# Side-chain swaps in a minibinder for a Roseibium polyisoprenoid-binding protein

The target is a polyisoprenoid-binding protein from Roseibium.

Target sequence: MHTVKLIAATALLPLVFGSLPATAATWDVDEAESKLGFEVKQGDGTVKGTFPDWSASIDLDPTALETAVITAQVQTTTINTGVAEVDSMLPGADFFDVNTFPVAEFLSQNVRLVGGNNYEADGTLSVRGIVHPAKLTFTLDIDGNKAHAVGEAKVKRLDYDIGKTVNSDTLGNVVTVSFDLKAVQQ

Starting binder: MSSDKLDFEGMSKKEIIKELKKVFKELNPNDSEEEVKEYEDNLKKSTKKEMEIEWRFLIAYRNARQ

A model of the two together, with the target as the first chain:
Amino acid sequence: MHTVKLIAATALLPLVFGSLPATAATWDVDEAESKLGFEVKQGDGTVKGTFPDWSASIDLDPTALETAVITAQVQTTTINTGVAEVDSMLPGADFFDVNTFPVAEFLSQNVRLVGGNNYEADGTLSVRGIVHPAKLTFTLDIDGNKAHAVGEAKVKRLDYDIGKTVNSDTLGNVVTVSFDLKAVQQ
Amino acid sequence: MSSDKLDFEGMSKKEIIKELKKVFKELNPNDSEEEVKEYEDNLKKSTKKEMEIEWRFLIAYRNARQ
Repeated sequence: MHTVKLIAATALLPLVFGSLPATAATWDVDEAESKLGFEVKQGDGTVKGTFPDWSASIDLDPTALETAVITAQVQTTTINTGVAEVDSMLPGADFFDVNTFPVAEFLSQNVRLVGGNNYEADGTLSVRGIVHPAKLTFTLDIDGNKAHAVGEAKVKRLDYDIGKTVNSDTLGNVVTVSFDLKAVQQ
Repeated sequence: MSSDKLDFEGMSKKEIIKELKKVFKELNPNDSEEEVKEYEDNLKKSTKKEMEIEWRFLIAYRNARQ
């Protein structure tokens, strides 16, 4: 030991071996292979749509879920239902108000294994600058450095003042947001 | 032949509700009379501007289905 105090750092060398993997639990989402969509009741039928422009930052080690951090950001101006009149209304002040609030955001607070490969992430969802608790429920399959997550969130649009004047018999209150994400470990 | 547009400024609230109820029933033919009544009662609590937003959604979906 060049200095005996560096061997005190040598006693830390085993800790350096153990501390390096923390950043290896970061996942790069493959946006081309991933989907974010939604479905909501409309009368006797359903409205389906997509959020084409979104991103996620995922730190998740299945062996240390207490350290997990999931954030997602959705550019709400890009919402697409395939019904032209609806798509023209949704960016407006009565719905997403995208000129004021261009981004909806999920921030995780707690990620847990429920059983098997089923996970839950509790957190907050911000839409129109309004924040409420939200829960993601998903399966997670990891094969080497590849991950596949499939899941959903149930979101009450009226909690965020989205189309608050549209009757719930015309456009349902509960929106099922679905995701099918593929990611590669950094 | 129904118009996709209503003259919300020139119509009474009762006239607007009648047109909304008509399209709602067309889109929800299996709804009970109680469900239709509840829809109507909710409209009675709405302003004309709020009913115009409801109308645009109803018409958008009617046109997408027809």

Every structure and outcome here is computed, with nothing measured in an assay.

## Y39H

Is Y39H predicted to leave binding unaffected? No, binding drops. The binder's Y39, in helix 2, rests against the target's N167, and histidine does the same. Its smaller ring may cover that spot less well, but the contacts show no clear cause.

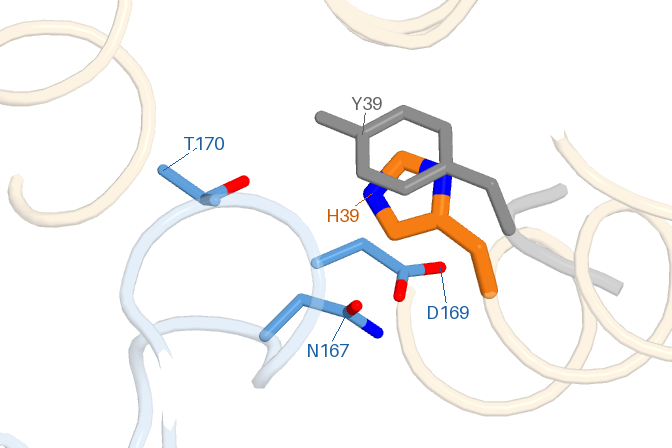
Y39H beside the target's N167, D169 and T170, with the old side chain in gray, the new one in orange and target residues in blue. Here and below, any dashes link polar atoms that lie close in one sampled model; the text follows the consensus of the predictions, so the two can differ.

## E50R/Y61S

How does E50R/Y61S alter predicted recognition of the target? It becomes much worse. In the binder's helix 3, E50 meets the target's T165, while Y61 lies against Q42, V47 and V86. The mutant has no reliable placement, and either the charge reversal or the loss of the ring could be responsible.

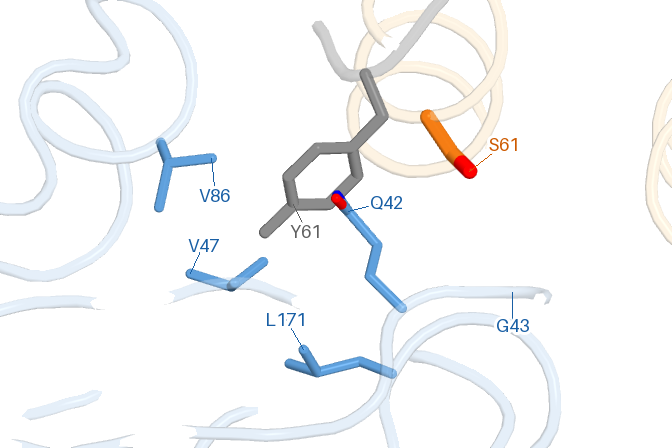
Y61S with the target's Q42, V47, V86 and L171.

## A60Y

Is predicted binding diminished in the A60Y mutant? Yes, it is. The binder's A60, in helix 3, sits against the target's E85. With tyrosine there, the binding position becomes uncertain, perhaps because a gap that suits a methyl group cannot take a ring.

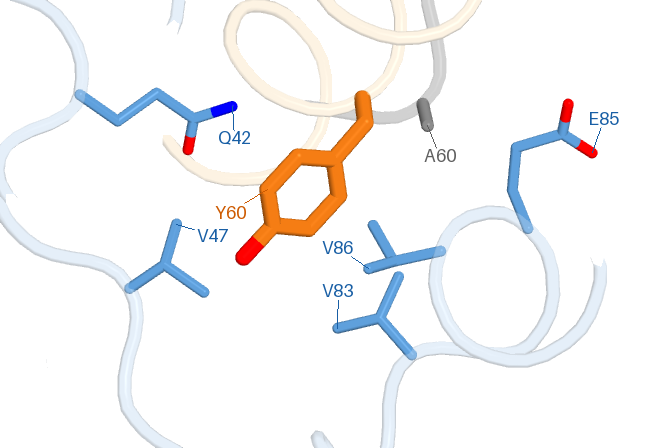
A60Y with the target's V83, E85 and V86.

## E54K/L58F

Is it true that E54K/L58F is predicted to bind less tightly than the working design? Yes, far less tightly. The binder's E54, in helix 3, hydrogen-bonds to the target's T170 and the backbone of N167, and L58 leans on T170 a turn later. Lysine cannot accept hydrogen bonds and phenylalanine adds bulk, so either could explain why the mutant finds no convincing fit.

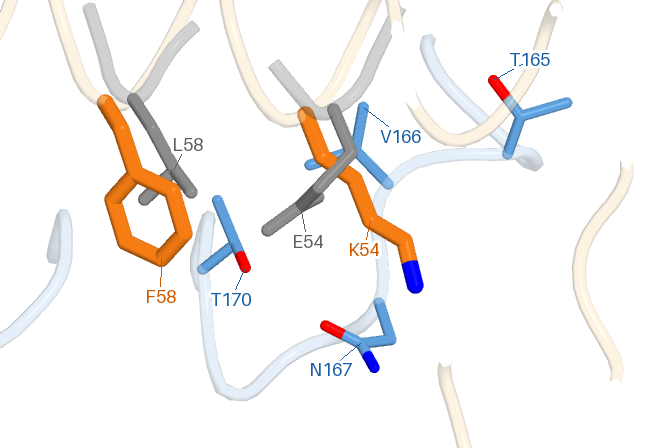
E54K/L58F with the target's V166, N167 and T170.

## R56S/L58N

Would R56S/L58N be expected to hurt the binder's grip? Yes, severely. The binder's R56, in helix 3, forms a salt bridge with the target's E85 and lies along M89. Serine is too short and uncharged for that job, while asparagine makes the binder's contact with the target's T170 more polar. No dependable complex emerges, and the two effects cannot be separated.

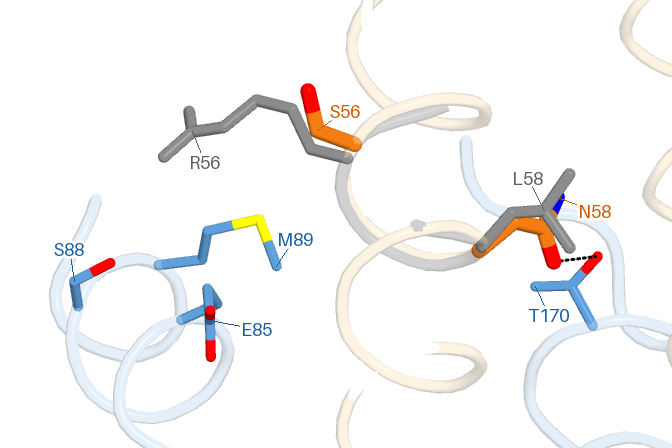
R56S/L58N with the target's E85, M89 and T170.

## A60R

Does predicted binding survive A60R intact? No, it weakens sharply. Arginine could in principle pair with the target's E85, which the binder's alanine touches, yet the mutant cannot be docked with confidence. Together with the tyrosine result, this suggests that space matters more than charge here.

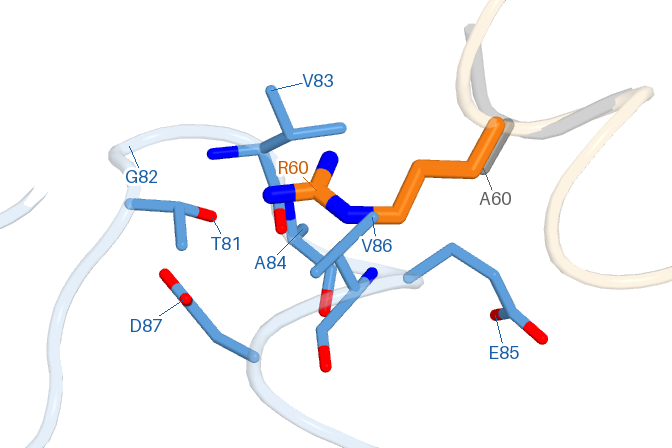
A60R laid onto the working design's pose, with the target's V83, A84, E85 and V86.

## F57I

Would F57I leave modelled binding unaffected? Yes, essentially. The binder's F57, in helix 3, sits in a hydrophobic patch made of the target's V86, M89, F95, V166 and L171. Isoleucine gives up V86 and L171, keeps the rest and adds T170. The patch seems to accept a greasy side chain without requiring a ring. The working design keeps F57.

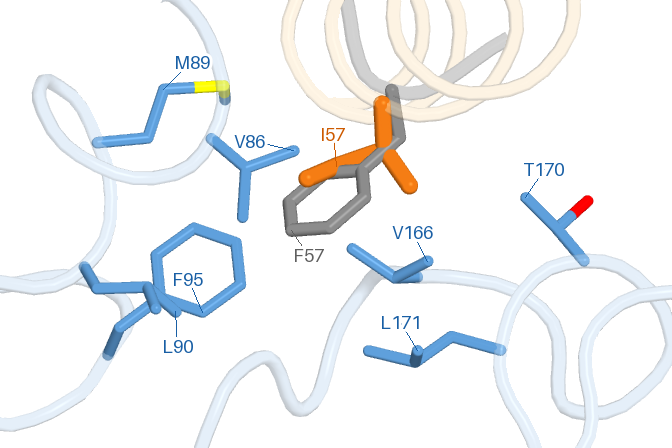
F57I among the target's V86, M89, F95, V166, T170 and L171.

## Y39W/L58Y

What does Y39W/L58Y do to predicted recognition? It worsens it greatly. Both swaps enlarge binder side chains, one facing the target's N167 and the other T170. Crowding along that target loop is plausible, but the mutant's placement is too uncertain to single out either swap.

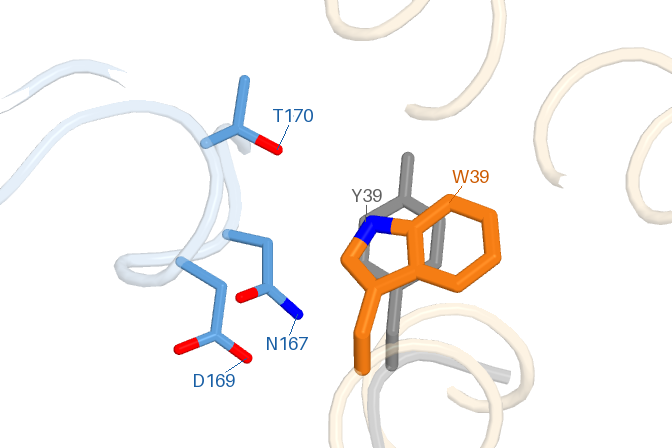
Y39W with the target's N167, D169 and T170.

## Y61I

Is computed binding diminished by Y61I? No, it stays about the same. The binder's tyrosine touches the target's Q42, V47 and V86, whereas isoleucine reaches only Q42. The contacts do not explain why that loss costs so little, but the ring appears dispensable. With no clear gain, the swap is not kept.

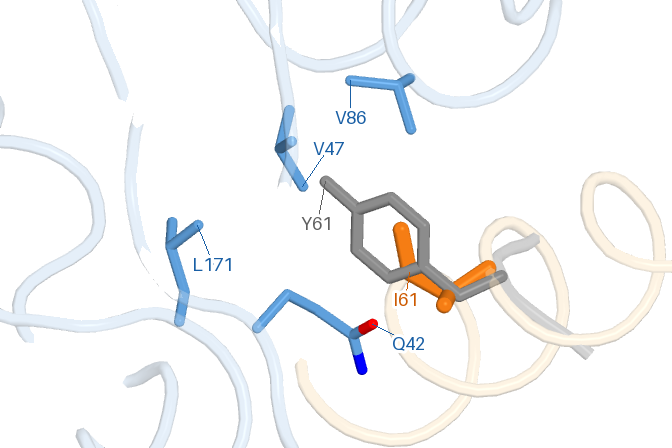
Y61I with the target's Q42, V47, V86 and L171.

## N42L/E54D

True or false: is N42L/E54D predicted to bind less tightly than the working design? True, and by a wide margin. The binder's N42, in helix 2, only grazes the target's N167. Aspartate at binder position 54 keeps the charge but is a carbon shorter, so it may fall short of the target's N167 and T170. The mutant has no trustworthy pose to check, and the leucine could also contribute.

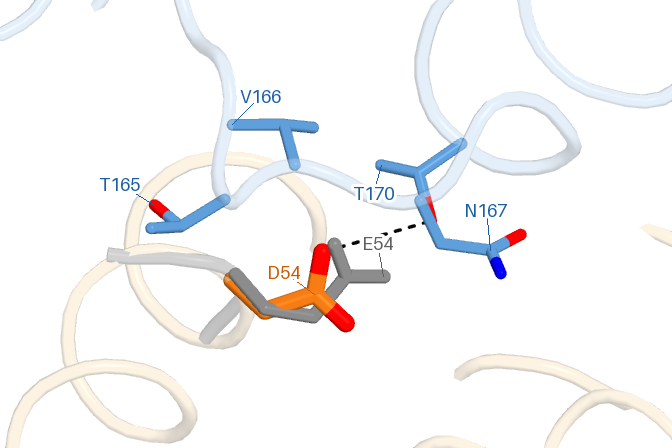
E54D with the target's V166, N167 and T170.

## I53F/R56K

Would I53F/R56K hurt the predicted grip? Yes, it weakens it greatly. The binder's I53, in helix 3, nestles against the target's D94 and F95, where phenylalanine may be too large. Lysine preserves R56's charge but lacks the broad guanidinium group that pairs with the target's E85. The binder no longer settles convincingly, and either swap could be the cause.

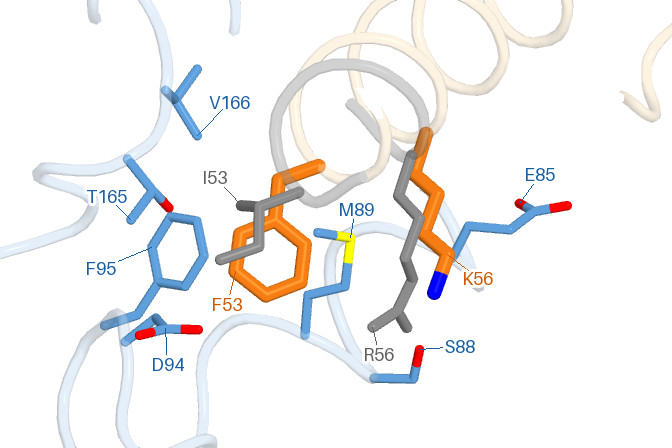
I53F/R56K with the target's E85, M89, D94 and F95.

## L58I

Does modelled binding come through L58I intact? Yes, it is about the same. Both side chains rest on the target's T170, and their matching size and hydrophobic character probably make them interchangeable here. The working design retains leucine.

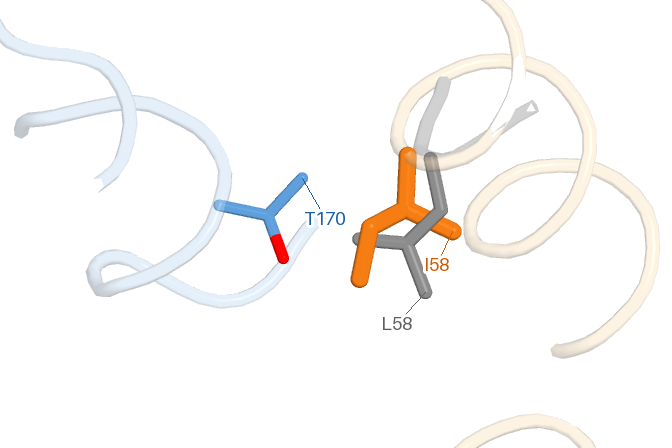
L58I beside the target's T170.

## Y61F

Is Y61F expected to leave binding unaffected? No, predicted binding rises. The binder's ring still touches the target's Q42 and V86, but trades V47 for T170 and L171. Removing the hydroxyl may let it settle toward the hydrophobic patch around the binder's F57. Isoleucine also lacks a hydroxyl but makes neither new contact, so the ring's reach probably matters too. Y61F joins the working design.

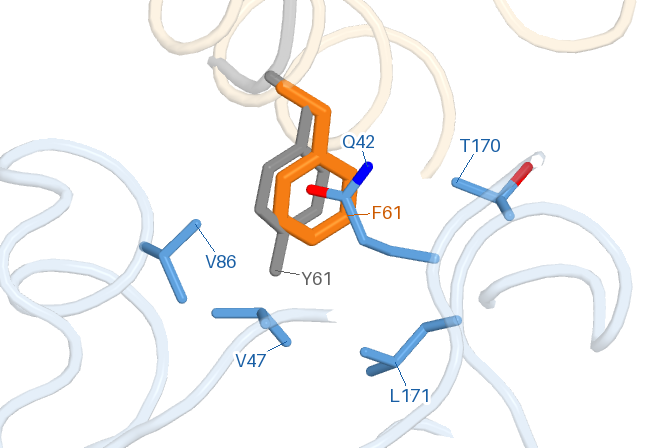
Y61F with the target's Q42, V47, V86, T170 and L171.

## E54T/F61I

How does E54T/F61I change modelled recognition? It becomes far worse. Threonine is probably too short for the binder E54's hydrogen bonds to the target's N167 and T170, and isoleucine removes the ring at binder position 61. No credible pose remains. Isoleucine alone was tolerated in place of tyrosine, so E54T is the likelier cause, though it is not tested alone.

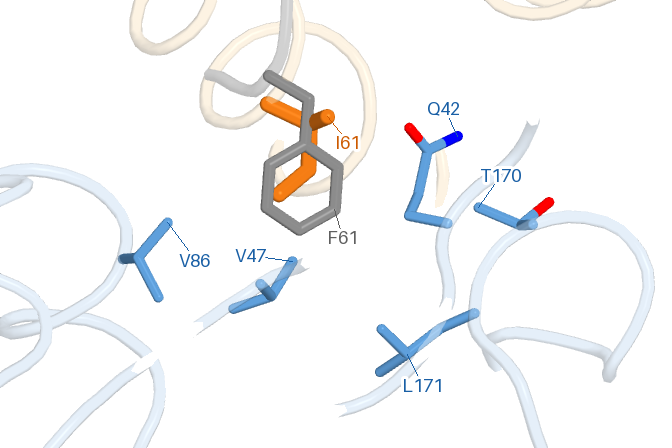
F61I with the target's Q42, V86, T170 and L171.

## D31N/E50D

Is predicted binding diminished in the D31N/E50D mutant? No, it is enhanced. In the working design, the binder's loop residue D31 lies near the target's D169, putting two negative charges together. Neutral asparagine hydrogen-bonds to D169 instead, while the shorter D50 keeps the contact with the target's T165. Trading repulsion for a hydrogen bond is the likely benefit, but the swaps arrive together and both are carried forward.

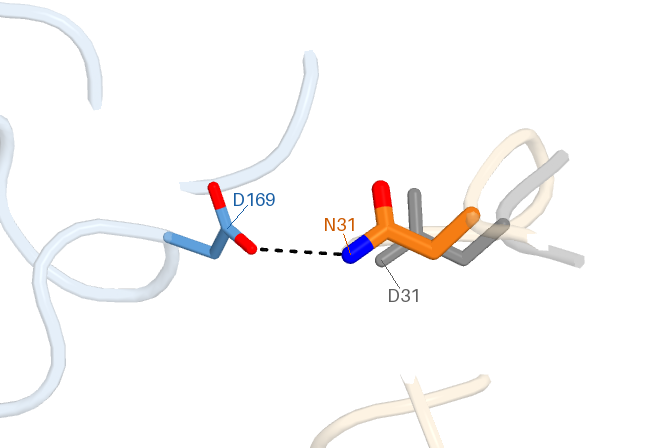
D31N beside the target's D169.

## E54A

Is it true that E54A is predicted to bind less tightly than the working design? Yes, much less tightly. Alanine loses the hydrogen bonds to the target's N167 backbone and T170, and makes no lasting contact of its own. Farther off, the target's D44 loses both its backbone hydrogen bond with the binder's L27 and its salt bridge with the binder's R65. This single swap suggests that E54 helps seat the whole binder.

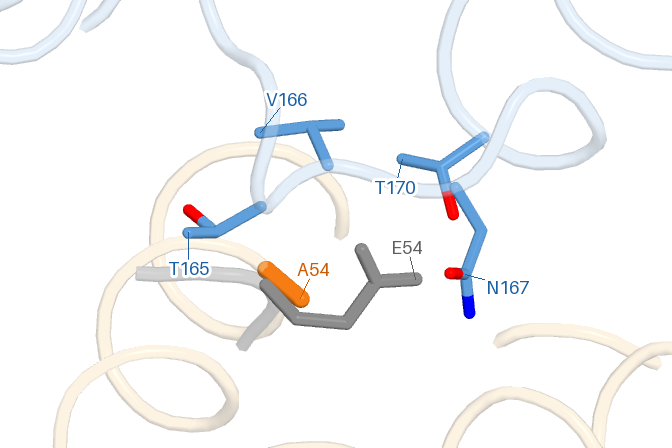
E54A with the target's V166, N167 and T170.

## Y39R

Would Y39R be expected to hurt the binder's grip? Yes, greatly. Arginine leaves the target's N167 for a salt bridge with D169, and the binder's E54 gains contacts with the target's V166 and N167. However, the binder's F24 and N28 lose touch with D169, and its L27 loses the backbone bond to the target's D44. The new salt bridge seems to displace a more useful arrangement. Like histidine, arginine may be a poor substitute for tyrosine's broad ring.

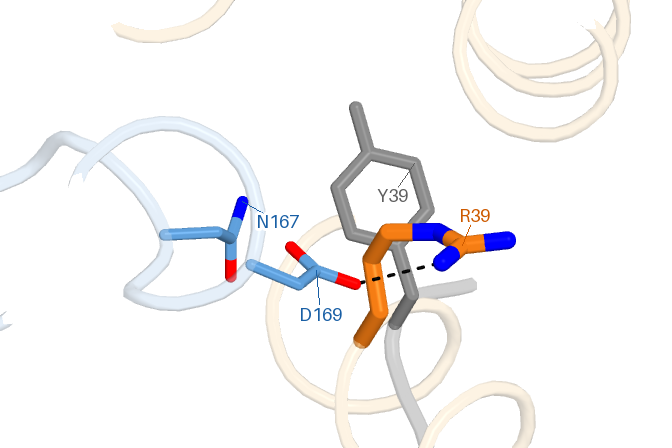
Y39R with the target's N167 and D169.

## N31F/D50E

Does predicted binding survive N31F/D50E intact? No, it weakens. Phenylalanine lies against the target's G43, D44 and D169 but cannot make asparagine's hydrogen bond to D169. The binder's N28 shifts from D169 to a hydrogen bond with the D44 backbone, and the binder's L27 loses its own bond there. The restored E50 still meets the target's T165. A greasy ring probably suits these acidic loops poorly, though D50E may share the cost.

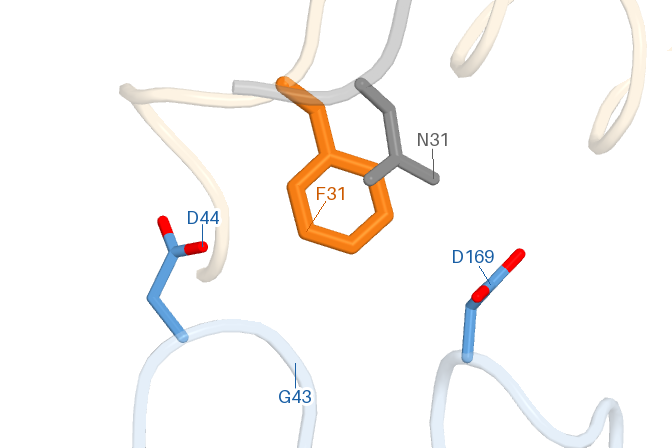
N31F with the target's G43, D44 and D169.

## The final design

The best design overall carries D31N/E50D/Y61F. It is predicted to bind far better than the starting binder, with a confidently modelled interface.

Final sequence: MSSDKLDFEGMSKKEIIKELKKVFKELNPNNSEEEVKEYEDNLKKSTKKDMEIEWRFLIAFRNARQ

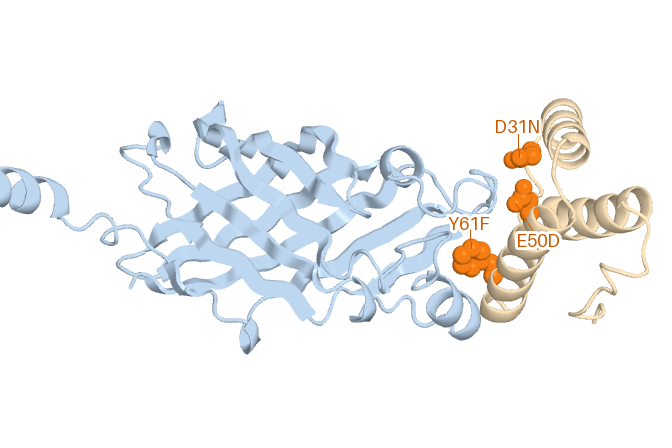
The final complex, with the target in pale blue, the binder in pale orange and the side chains that differ from the start as orange spheres.

## What this target wants

The predictions favor a binder whose helix 3 combines hydrogen bonds with hydrophobic packing. The clearest requirement is glutamate at binder position 54, reaching the target's T170 and N167 backbone. Every mutant that replaces it fares far worse, including alanine alone.

The target's patch of V86, M89, F95, V166 and L171 favors hydrophobic partners. Phenylalanine or isoleucine serves at binder position 57, phenylalanine is the best tried at 61, and leucine or isoleucine fits at 58 against the target's T170. The binder's I53 and R56 are worth keeping for the target's F95 and E85, though they are only changed in double mutants. Binder position 60 favors small alanine.

Toward the edges, the predictions favor tyrosine at binder position 39 against the target's N167, and asparagine at 31, facing D169, together with aspartate at 50. The binder's L27 backbone bond to the target's D44 also looks worth protecting, since each mutant seen to lose it fares worse.

They argue against bulk at binder position 60, and probably against an acid or a greasy ring at 31. Adding arginine just because a target acid is nearby also looks unhelpful: at both 39 and 60, it sharply lowers predicted binding.